# Nanobody substitutions against a small secreted protein from leotiomyceta

The target is a small secreted protein from leotiomyceta.

Target sequence: MQISQLLLATGLFASSILAAPITSSDWTILDMKCVCNGKNTSCTWTFGIDSGLGTTDCTFIVEASDASHANGGPSTCGAYTVSSGWSGEFDPTNGFTTLSVANEETGQIIWPAYTDEQLADGNVVKPDQSYAPTAFP

Starting nanobody (VHH), numbered sequentially rather than by an antibody scheme: QWQLVESGGGLVQAGGSLRLSCTASGFTMIYYIMGWYRQTAGNEREWVAFIFLGGTTKYADSVKGRFTISRDNAKNTVYLQMNSLKPEDTAVYYCAAFDLFRNGISHWGQGTPVTVSS

Computed backbone of the complex, before any changes:
């Protein structure tokens, strides 16, 4: 998978302005955050998905008795299907959430991941994270 | 067939350094969160570190500041740079692959022994 978008910045004075095909671009997850209520029975995930063709805003809610450590989805965000899974399997005090963000029309998927520490206190995760999409397995 | 193969273990004096490698064959690491564990005789495996595909890392308190996990997806390899080694770091070190699709560890290496002498 080629991610040659940095060449566009350096190659703006190159002779092949958009004449060469660009075969793929990374998807960027924008402004990821997870805000849970005080009882930790409901967590709201918000983020944007930018695949290079504009931004899709996504909000989904996970409701469970330990919502910040629960699995969520599937939910629909525009053309994307989003699910999440929490794990503490490496270490229970260093848990993390992995999302699947799939475009069903193109058959492409990314797997963003965020630690409990990155998401703490409802913070927006910075910097935004980018991923090269792959075909569905 | 798919495997995780560790290398780089051995005997080192306290205060020294080692770099462990773990190379995957038969599958690609781009779908996996990679981690290291260690195990001393008669004890359960102790988690050491993990690294996301995008490079975010976490460490056990006992190794923070001394160990660094890294990955090279093009070489299908994860590393553990171990500095300022102590006799307490003596263990068999295992790499593990956490399958993002399954939400769980699916592959383990066979282990590489590290001995830190005083």
């Amino acid at each position: 998978m080629q991610i040659s978008q940095l060449l566009l910045a350096t190659g703006l004075f190159a002779s092949s302005i958009l004449a060469a095909p660009i075969t793929s671009s990374d998807w960027t997850i924008l402004d990821m955050k997870c805000v849970c209520n005080g009882k930790n029975t409901s967590c709201t995930w918000t983020f944007g998905i930018d695949s290079g063709l504009g931004t899709t805003d996504c909000t989904f809610i996970v409701e469970a008795s330990d919502a910040s450590h629960a699995n969520g989805g599937p939910s629909t965000c525009g053309a994307y299907t989003v699910s999440s899974g929490w794990s503490g399997e490496f270490d229970p005090t260093n848990g993390f959430t992995t999302l699947s963000v799939a475009n069903e029309e193109t058959g492409q998927i990314i797997w963003p991941a965020y630690t409990d520490e990155q998401l703490a206190d409802g913070n927006v995760v910075k910097p935004d994270q980018s991923y090269a999409p792959t075909a569905f397995p | 067939q798919w495997q995780l193969v560790e290398s780089g273990g051995g005997l080192v004096q306290a205060g020294g350094s080692l770099r462990l490698s773990c190379t995957a064959s038969g599958f690609t690491m781009i779908y996996y969160i990679m981690g290291w564990y260690r195990q001393t005789a008669g004890n359960e495996r102790e988690w050491v570190a993990f690294i996301f595909l995008g490079g975010t890392t976490k460490y056990a308190d006992s190794v923070k500041g001394r160990f660094t996990i890294s990955r090279d997806n093009a070489k299908n390899t994860v590393y553990l740079q171990m500095n300022s080694l102590k006799p307490e770091d003596t263990a068999v070190y295992y790499c593990a692959a956490f399958d993002l699709f399954r939400n769980g560890i699916s592959h383990w290496g066979q282990g590489t022994p590290v001995t830190v002498s005083s």

None of these binders has been made or assayed, so every structure and outcome here is a computed prediction.

## Isoleucine 105 to alanine

In the binder's CDR3, Ile105 rests against the target's Glu89 and Phe90, and its backbone hydrogen-bonds to Glu89. With alanine here, predicted affinity falls sharply, and the starting design remains the current lead. The variant cannot be placed reliably on the target. Alanine offers the same backbone, so the likely cause is the loss of nonpolar bulk beside Phe90.

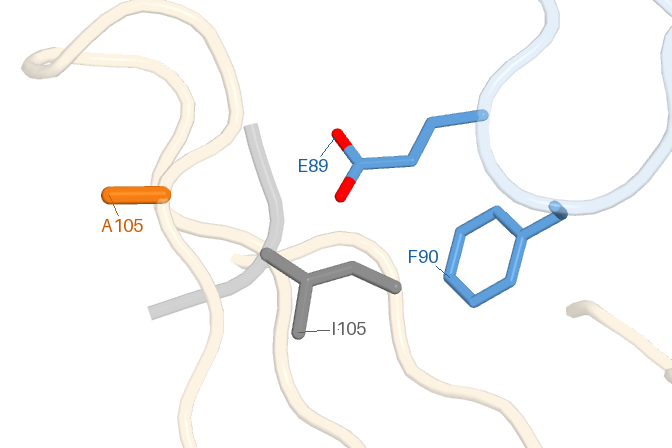
Isoleucine 105 (gray) to alanine (orange), overlaid on the earlier pose, with target Glu89 and Phe90 in blue. Only one of the repeated predictions is pictured each time, with dashes for its possible hydrogen bonds; only those that persist from model to model count as bonds in the text.

## Lysine 58 to asparagine

Lys58 in CDR2 forms a salt bridge with target Glu117, hydrogen-bonds to Asn94 and lies against Asn94 and Thr115. Asparagine leaves predicted affinity about the same and is not kept. The shorter side chain only grazes Thr115, while binder Tyr31 loses its hydrogen bond to target Thr134 and binder Trp47 loses contact with Asn94. The salt bridge seems to add little, as is common where water competes for the charges, though new packing by binder Leu53 and Phe98 may compensate.

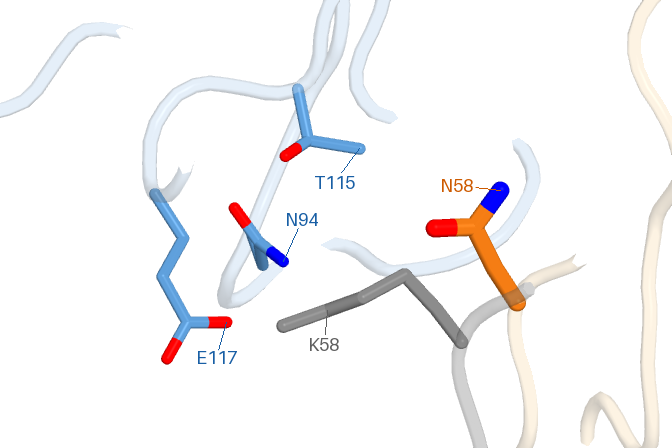
Lysine 58 to asparagine, with target Asn94, Thr115 and Glu117.

## Threonine 56 to isoleucine

Thr56, also in CDR2, makes only light contact with target Thr115 and Gln118. Predicted affinity rises with isoleucine, and this variant becomes the current lead. Ile56 touches the same residues just as lightly, while binder Lys58 trades its hydrogen bond to target Asn94 for packing against Glu117. These contacts do not clearly explain the gain.

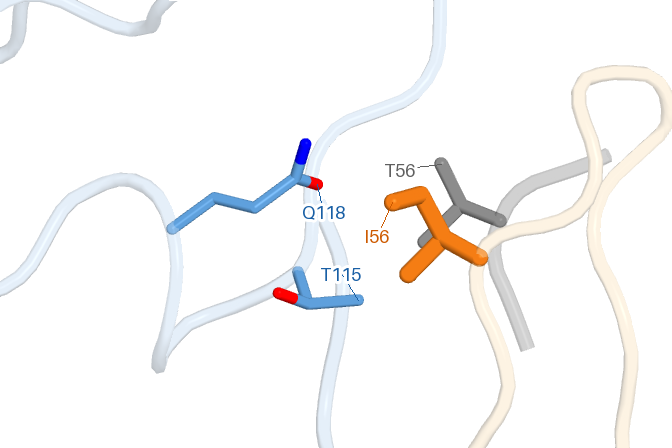
Threonine 56 to isoleucine, with target Thr115 and Gln118.

## Phenylalanine 52 to leucine

The ring of CDR2's Phe52 covers target Phe96, Ala113, Tyr114 and Thr115. When leucine replaces it, predicted affinity rises, so Leu52 joins Ile56 in the current lead. Leucine keeps these contacts except Thr115, and binder Lys58 regains its hydrogen bond to target Asn94. A smaller, branched side chain may fit this largely nonpolar patch more comfortably than a rigid ring.

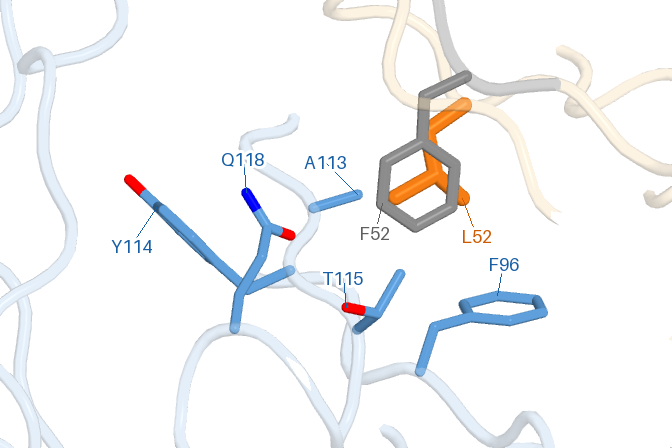
Phenylalanine 52 to leucine, with target Phe96, Ala113, Tyr114, Thr115 and Gln118.

## Lysine 58 to arginine

Arginine preserves the positive charge of binder Lys58, which contacts target Asn94 and Thr115 and pairs with Glu117. Predicted affinity falls steeply, and lysine stays. Arg58 forms salt bridges with both Asp91 and Glu117 of the target, but binder Trp47 and Phe50 lose their packing against Asn94. The broader guanidinium group may disturb these aromatic neighbors at a cost that an added salt bridge cannot repay.

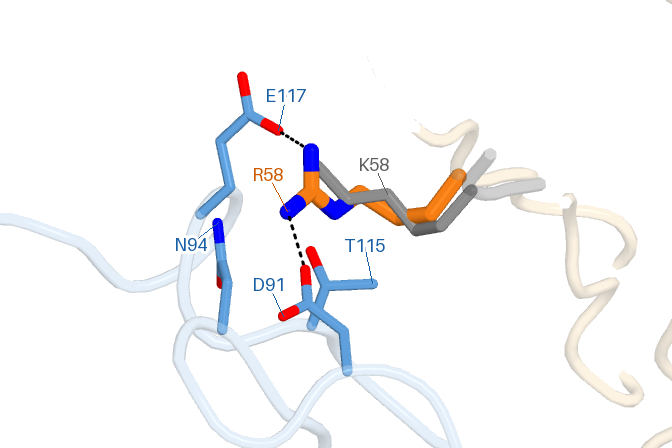
Lysine 58 to arginine, with target Asp91, Asn94, Thr115 and Glu117.

## Glycine 54 to glutamine

Gly54 in CDR2 just brushes target Tyr131. With glutamine in its place, predicted affinity is essentially unchanged, and the current lead keeps glycine. Gln54 lies against target Gln129 and Tyr131 and hydrogen-bonds to the backbone of Ser130, while binder Leu52 exchanges contact with target Phe96 for Thr115. The new interactions may only offset the cost of ordering a flexible polar side chain and stripping away its water.

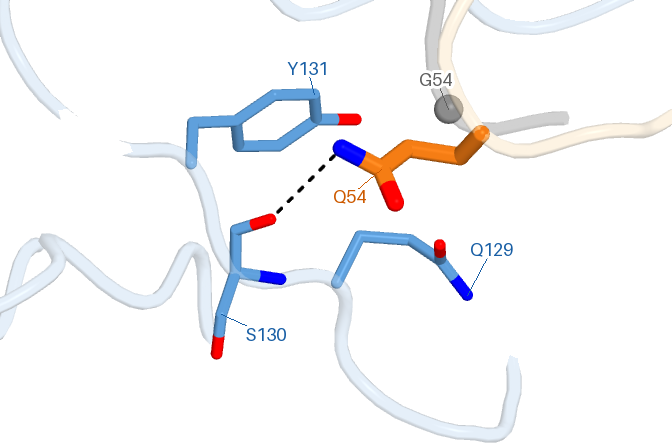
Glycine 54 to glutamine, with target Gln129, Ser130 and Tyr131.

## Phenylalanine 98 to serine

In CDR3, Phe98 sits against the target's Ser87, Phe90 and Phe96. Serine brings a large fall in predicted affinity and is discarded. Ser98 hydrogen-bonds to target Glu89 and still touches Phe90, but no longer reaches Ser87 or Phe96. Binder Asn103 and Ile105 also lose their hydrogen bonds to the target. The ring probably both fills a hydrophobic space and supports the loop, which a small polar group cannot do.

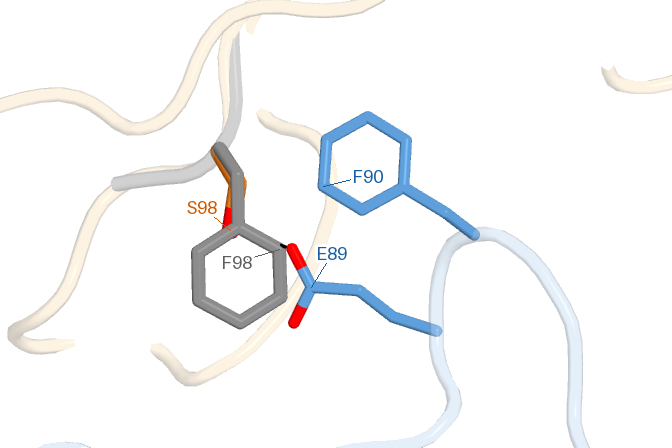
Phenylalanine 98 to serine, with the earlier binder overlaid on the new pose beside target Glu89 and Phe90.

## Alanine 96 to tryptophan

Binder Ala96, at the base of CDR3, is in marginal contact with target Phe90. On substitution with tryptophan, predicted affinity falls far below that of the current lead, which keeps alanine. No dependable bound arrangement emerges. The indole ring probably lacks room here, since a light contact need not mean there is a cavity to fill.

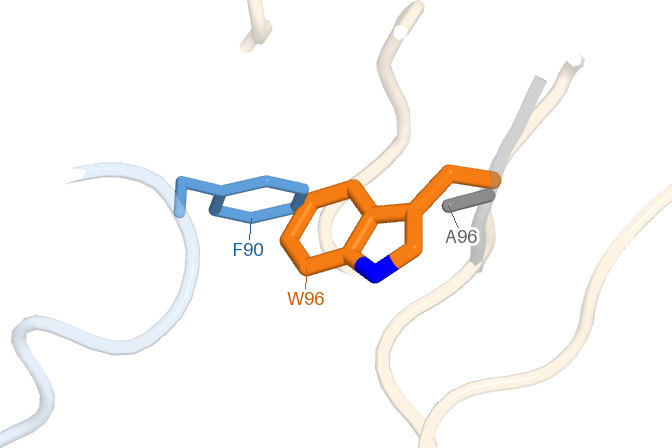
Alanine 96 to tryptophan, overlaid on the earlier pose, with target Phe90.

## Phenylalanine 98 to valine

This variant puts a small hydrophobic residue in place of binder Phe98, whose ring meets target Ser87, Phe90 and Phe96. Predicted affinity falls sharply, so phenylalanine is retained. Val98 contacts target Glu89 and Phe90 but misses Ser87 and Phe96, and binder Ile105 comes away from Phe90. Taken with the serine variant, this suggests that the position needs the reach or flat shape of the ring as well as its nonpolar character.

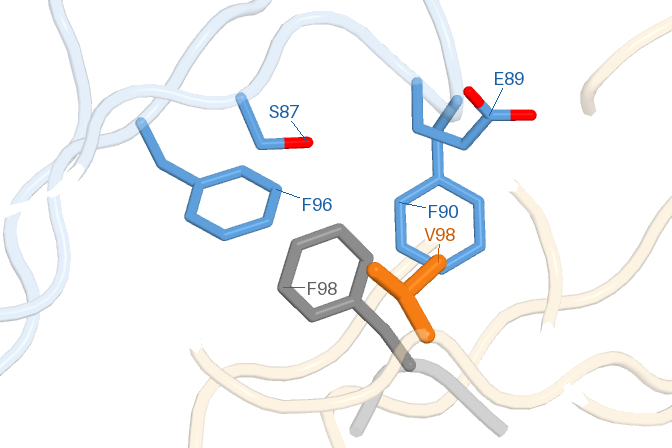
Phenylalanine 98 to valine, with target Ser87, Glu89, Phe90 and Phe96.

## Leucine 52 to glutamine

Leu52 in the current lead's CDR2 nestles against target Phe96, Ala113 and Tyr114. Changing it to glutamine makes predicted affinity fall heavily, and leucine stays. The modelled complex is too uncertain to assign contacts. Both phenylalanine and leucine are accommodated here, so the likely problem is burying a polar amide against a mostly nonpolar surface.

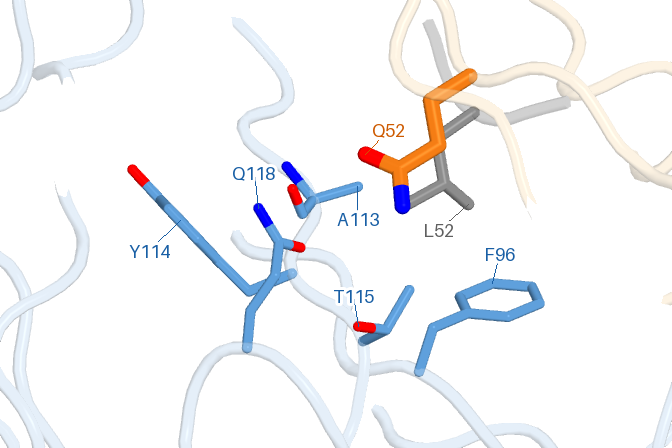
Leucine 52 to glutamine, with target Phe96, Ala113, Tyr114, Thr115 and Gln118.

## Isoleucine 105 to serine

Here serine replaces CDR3's Ile105, which leans on target Glu89 and Phe90 and makes a backbone hydrogen bond to Glu89. The fall in predicted affinity is large, and the variant is set aside. As with alanine, no trustworthy binding mode is found. A hydroxyl could in principle bond to Glu89, but both substitutions point to a need for isoleucine's hydrophobic volume.

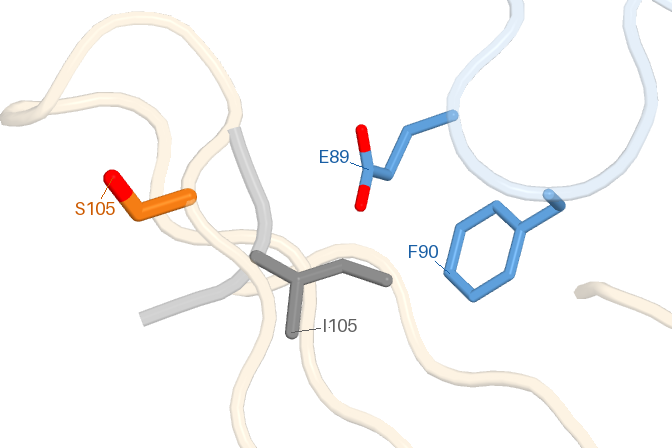
Isoleucine 105 to serine, with target Glu89 and Phe90.

## Tyrosine 31 to aspartate

Tyr31 in CDR1 touches target Trp111 and hydrogen-bonds to Thr134. Predicted affinity holds roughly steady with aspartate, and the current lead is unchanged. Asp31 retains only a faint contact with Thr134. Losing both the ring and its hydrogen bond has little effect, which suggests that this position is peripheral to the interface.

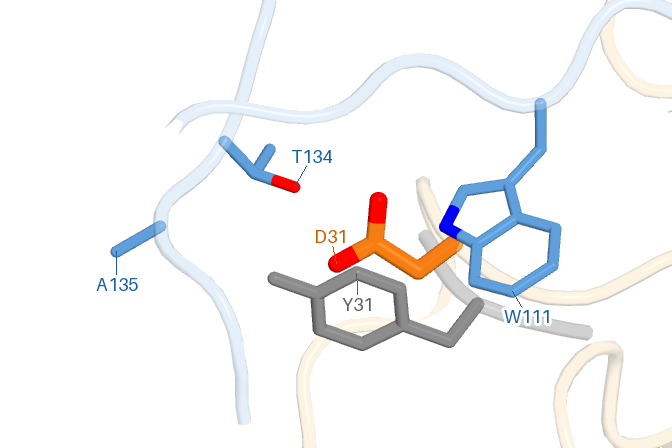
Tyrosine 31 to aspartate, with target Trp111, Thr134 and Ala135.

## Asparagine 103 to glycine

CDR3's Asn103 lies along a target strand, touching Gly85 and hydrogen-bonding to the backbone of Trp86. With glycine, predicted affinity falls, and asparagine is kept. Gly103 loses both interactions and only skims target Glu89. The amide probably helps fasten the loop to the strand, and glycine's flexibility may also make the bound shape harder to hold.

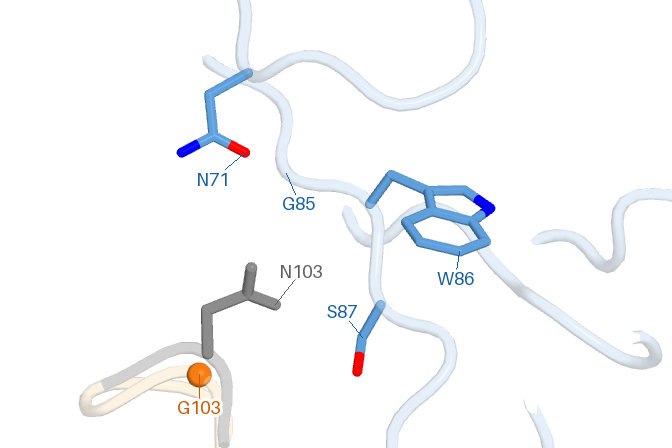
Asparagine 103 to glycine, with target Asn71, Gly85, Trp86 and Ser87.

## Lysine 58 to tyrosine

An aromatic ring takes the place of binder Lys58, the partner of target Asn94, Thr115 and Glu117. Predicted affinity falls a long way, and the substitution is dropped. Tyr58 still meets Asn94 and Thr115 but makes neither the hydrogen bond nor the salt bridge. As with arginine, binder Trp47 and Phe50 lose contact with Asn94, and here binder Asn103 also loses its bond to target Trp86. Because the uncharged asparagine is tolerated in the starting design, crowding is a likelier explanation than lost charge.

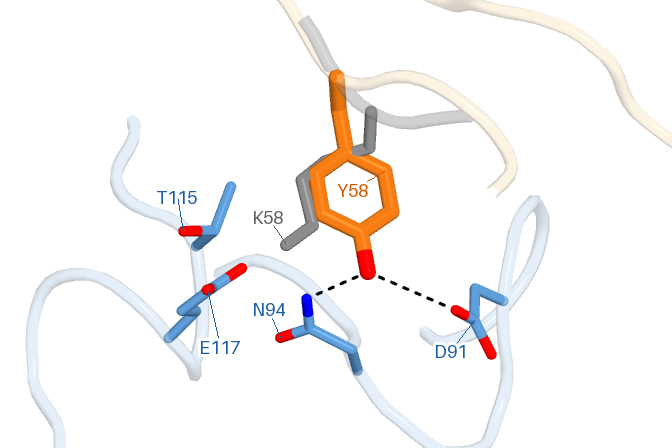
Lysine 58 to tyrosine, with target Asp91, Asn94, Thr115 and Glu117.

## Phenylalanine 101 to tyrosine

Phe101 in CDR3 rests on target Trp111 and Pro137, and tyrosine adds a hydroxyl to its ring. There is no appreciable change in predicted affinity, so phenylalanine remains. Tyr101 keeps the same partners and forms no hydrogen bond to the target. The ring that both residues share seems to account for the contact.

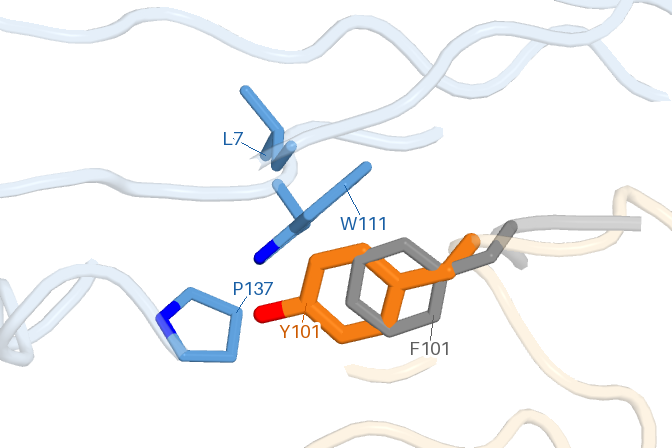
Phenylalanine 101 to tyrosine, with target Leu7, Trp111 and Pro137.

## Leucine 100 to threonine

The neighboring CDR3 residue, Leu100, contacts target Thr98 and Trp111. Threonine leaves predicted affinity about level and is not adopted. Thr100 reaches the same residues, and binder Leu53 gains a contact with Trp111. This site appears to accept a smaller, more polar side chain, perhaps because it is only partly shielded from water.

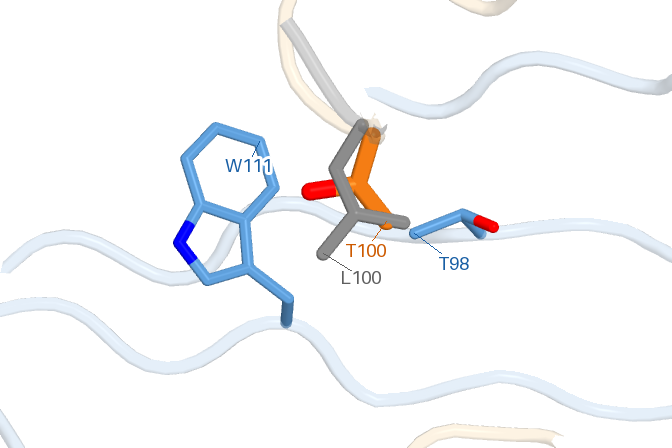
Leucine 100 to threonine, with target Thr98 and Trp111.

## Phenylalanine 50 to serine

Phe50 in CDR2 spans the target's Phe90, Asn94, Phe96 and Thr115. Predicted affinity falls steeply when it becomes serine, and the current lead stands. The variant has no well-defined position on the target. Removing the ring probably leaves a gap in the aromatic cluster around Phe90 and Phe96 that serine is too small and polar to fill.

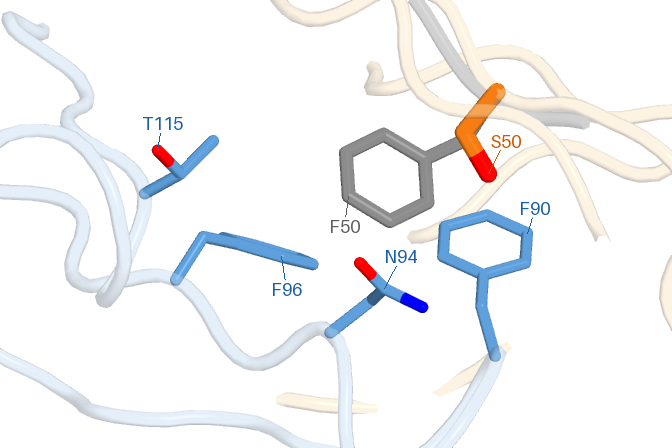
Phenylalanine 50 to serine, overlaid on the earlier pose, with target Phe90, Asn94, Phe96 and Thr115.

## Leucine 100 to alanine

Alanine trims binder Leu100, which lies against target Thr98 and Trp111, to a methyl group. Predicted affinity hardly moves, and leucine is retained. Ala100 still touches both residues, and binder Leu53 again picks up Trp111. Together with the threonine variant, this suggests that leucine's outer atoms add little or that Leu53 makes up for them.

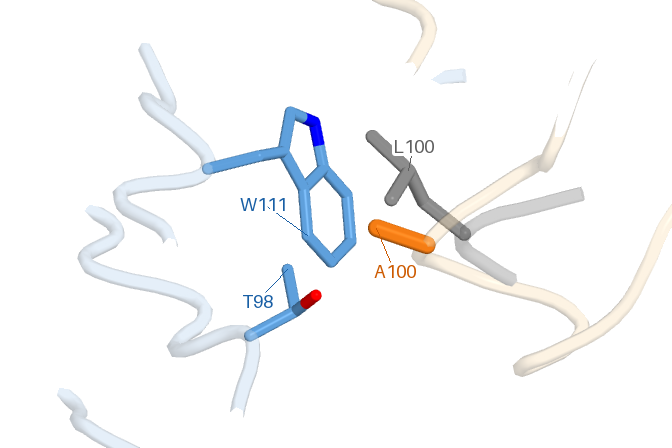
Leucine 100 to alanine, with target Thr98 and Trp111.

## Threonine 56 to isoleucine with phenylalanine 52 to leucine

The best design overall carries these two CDR2 substitutions. Relative to the starting nanobody, its predicted affinity rises greatly, and its interface is modelled with confidence. In this model, binder Leu52 lies on target Phe96, Ala113 and Tyr114, and binder Ile56 rests against target Gln118.

Final sequence: QWQLVESGGGLVQAGGSLRLSCTASGFTMIYYIMGWYRQTAGNEREWVAFILLGGITKYADSVKGRFTISRDNAKNTVYLQMNSLKPEDTAVYYCAAFDLFRNGISHWGQGTPVTVSS

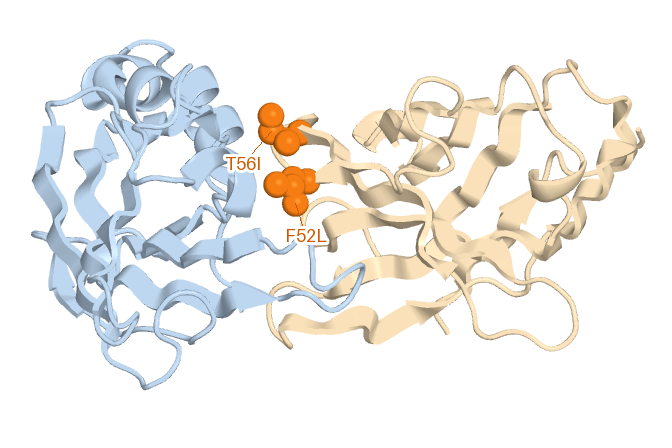
The final complex, with the target in pale blue, the binder in pale orange and the substituted Leu52 and Ile56 side chains as orange spheres.

## What the target wants from a binder

The predictions favor close hydrophobic packing around the target's Phe90 and Phe96. On the binder, this means aromatic rings at positions 50 and 98 and a bulky aliphatic side chain at 105. Binder Ile33, Tyr37 and Trp47 also line this patch, although no variant tests them. In CDR2, leucine is preferred to phenylalanine at 52 and isoleucine to threonine at 56. In CDR3, asparagine is favored over glycine at 103, where it bonds to the backbone of target Trp86.

Binder positions 31, 54, 100 and 101 tolerate the substitutions tried without gaining from them, and position 58 accepts lysine or the smaller asparagine. The predictions argue against shrinking 50, 98 or 105, putting a polar amide at 52, and introducing bulky groups at 58 or 96. New hydrogen bonds or salt bridges from a substituted side chain bring no rise in predicted affinity in these variants, so the fit of the nonpolar core appears to come first.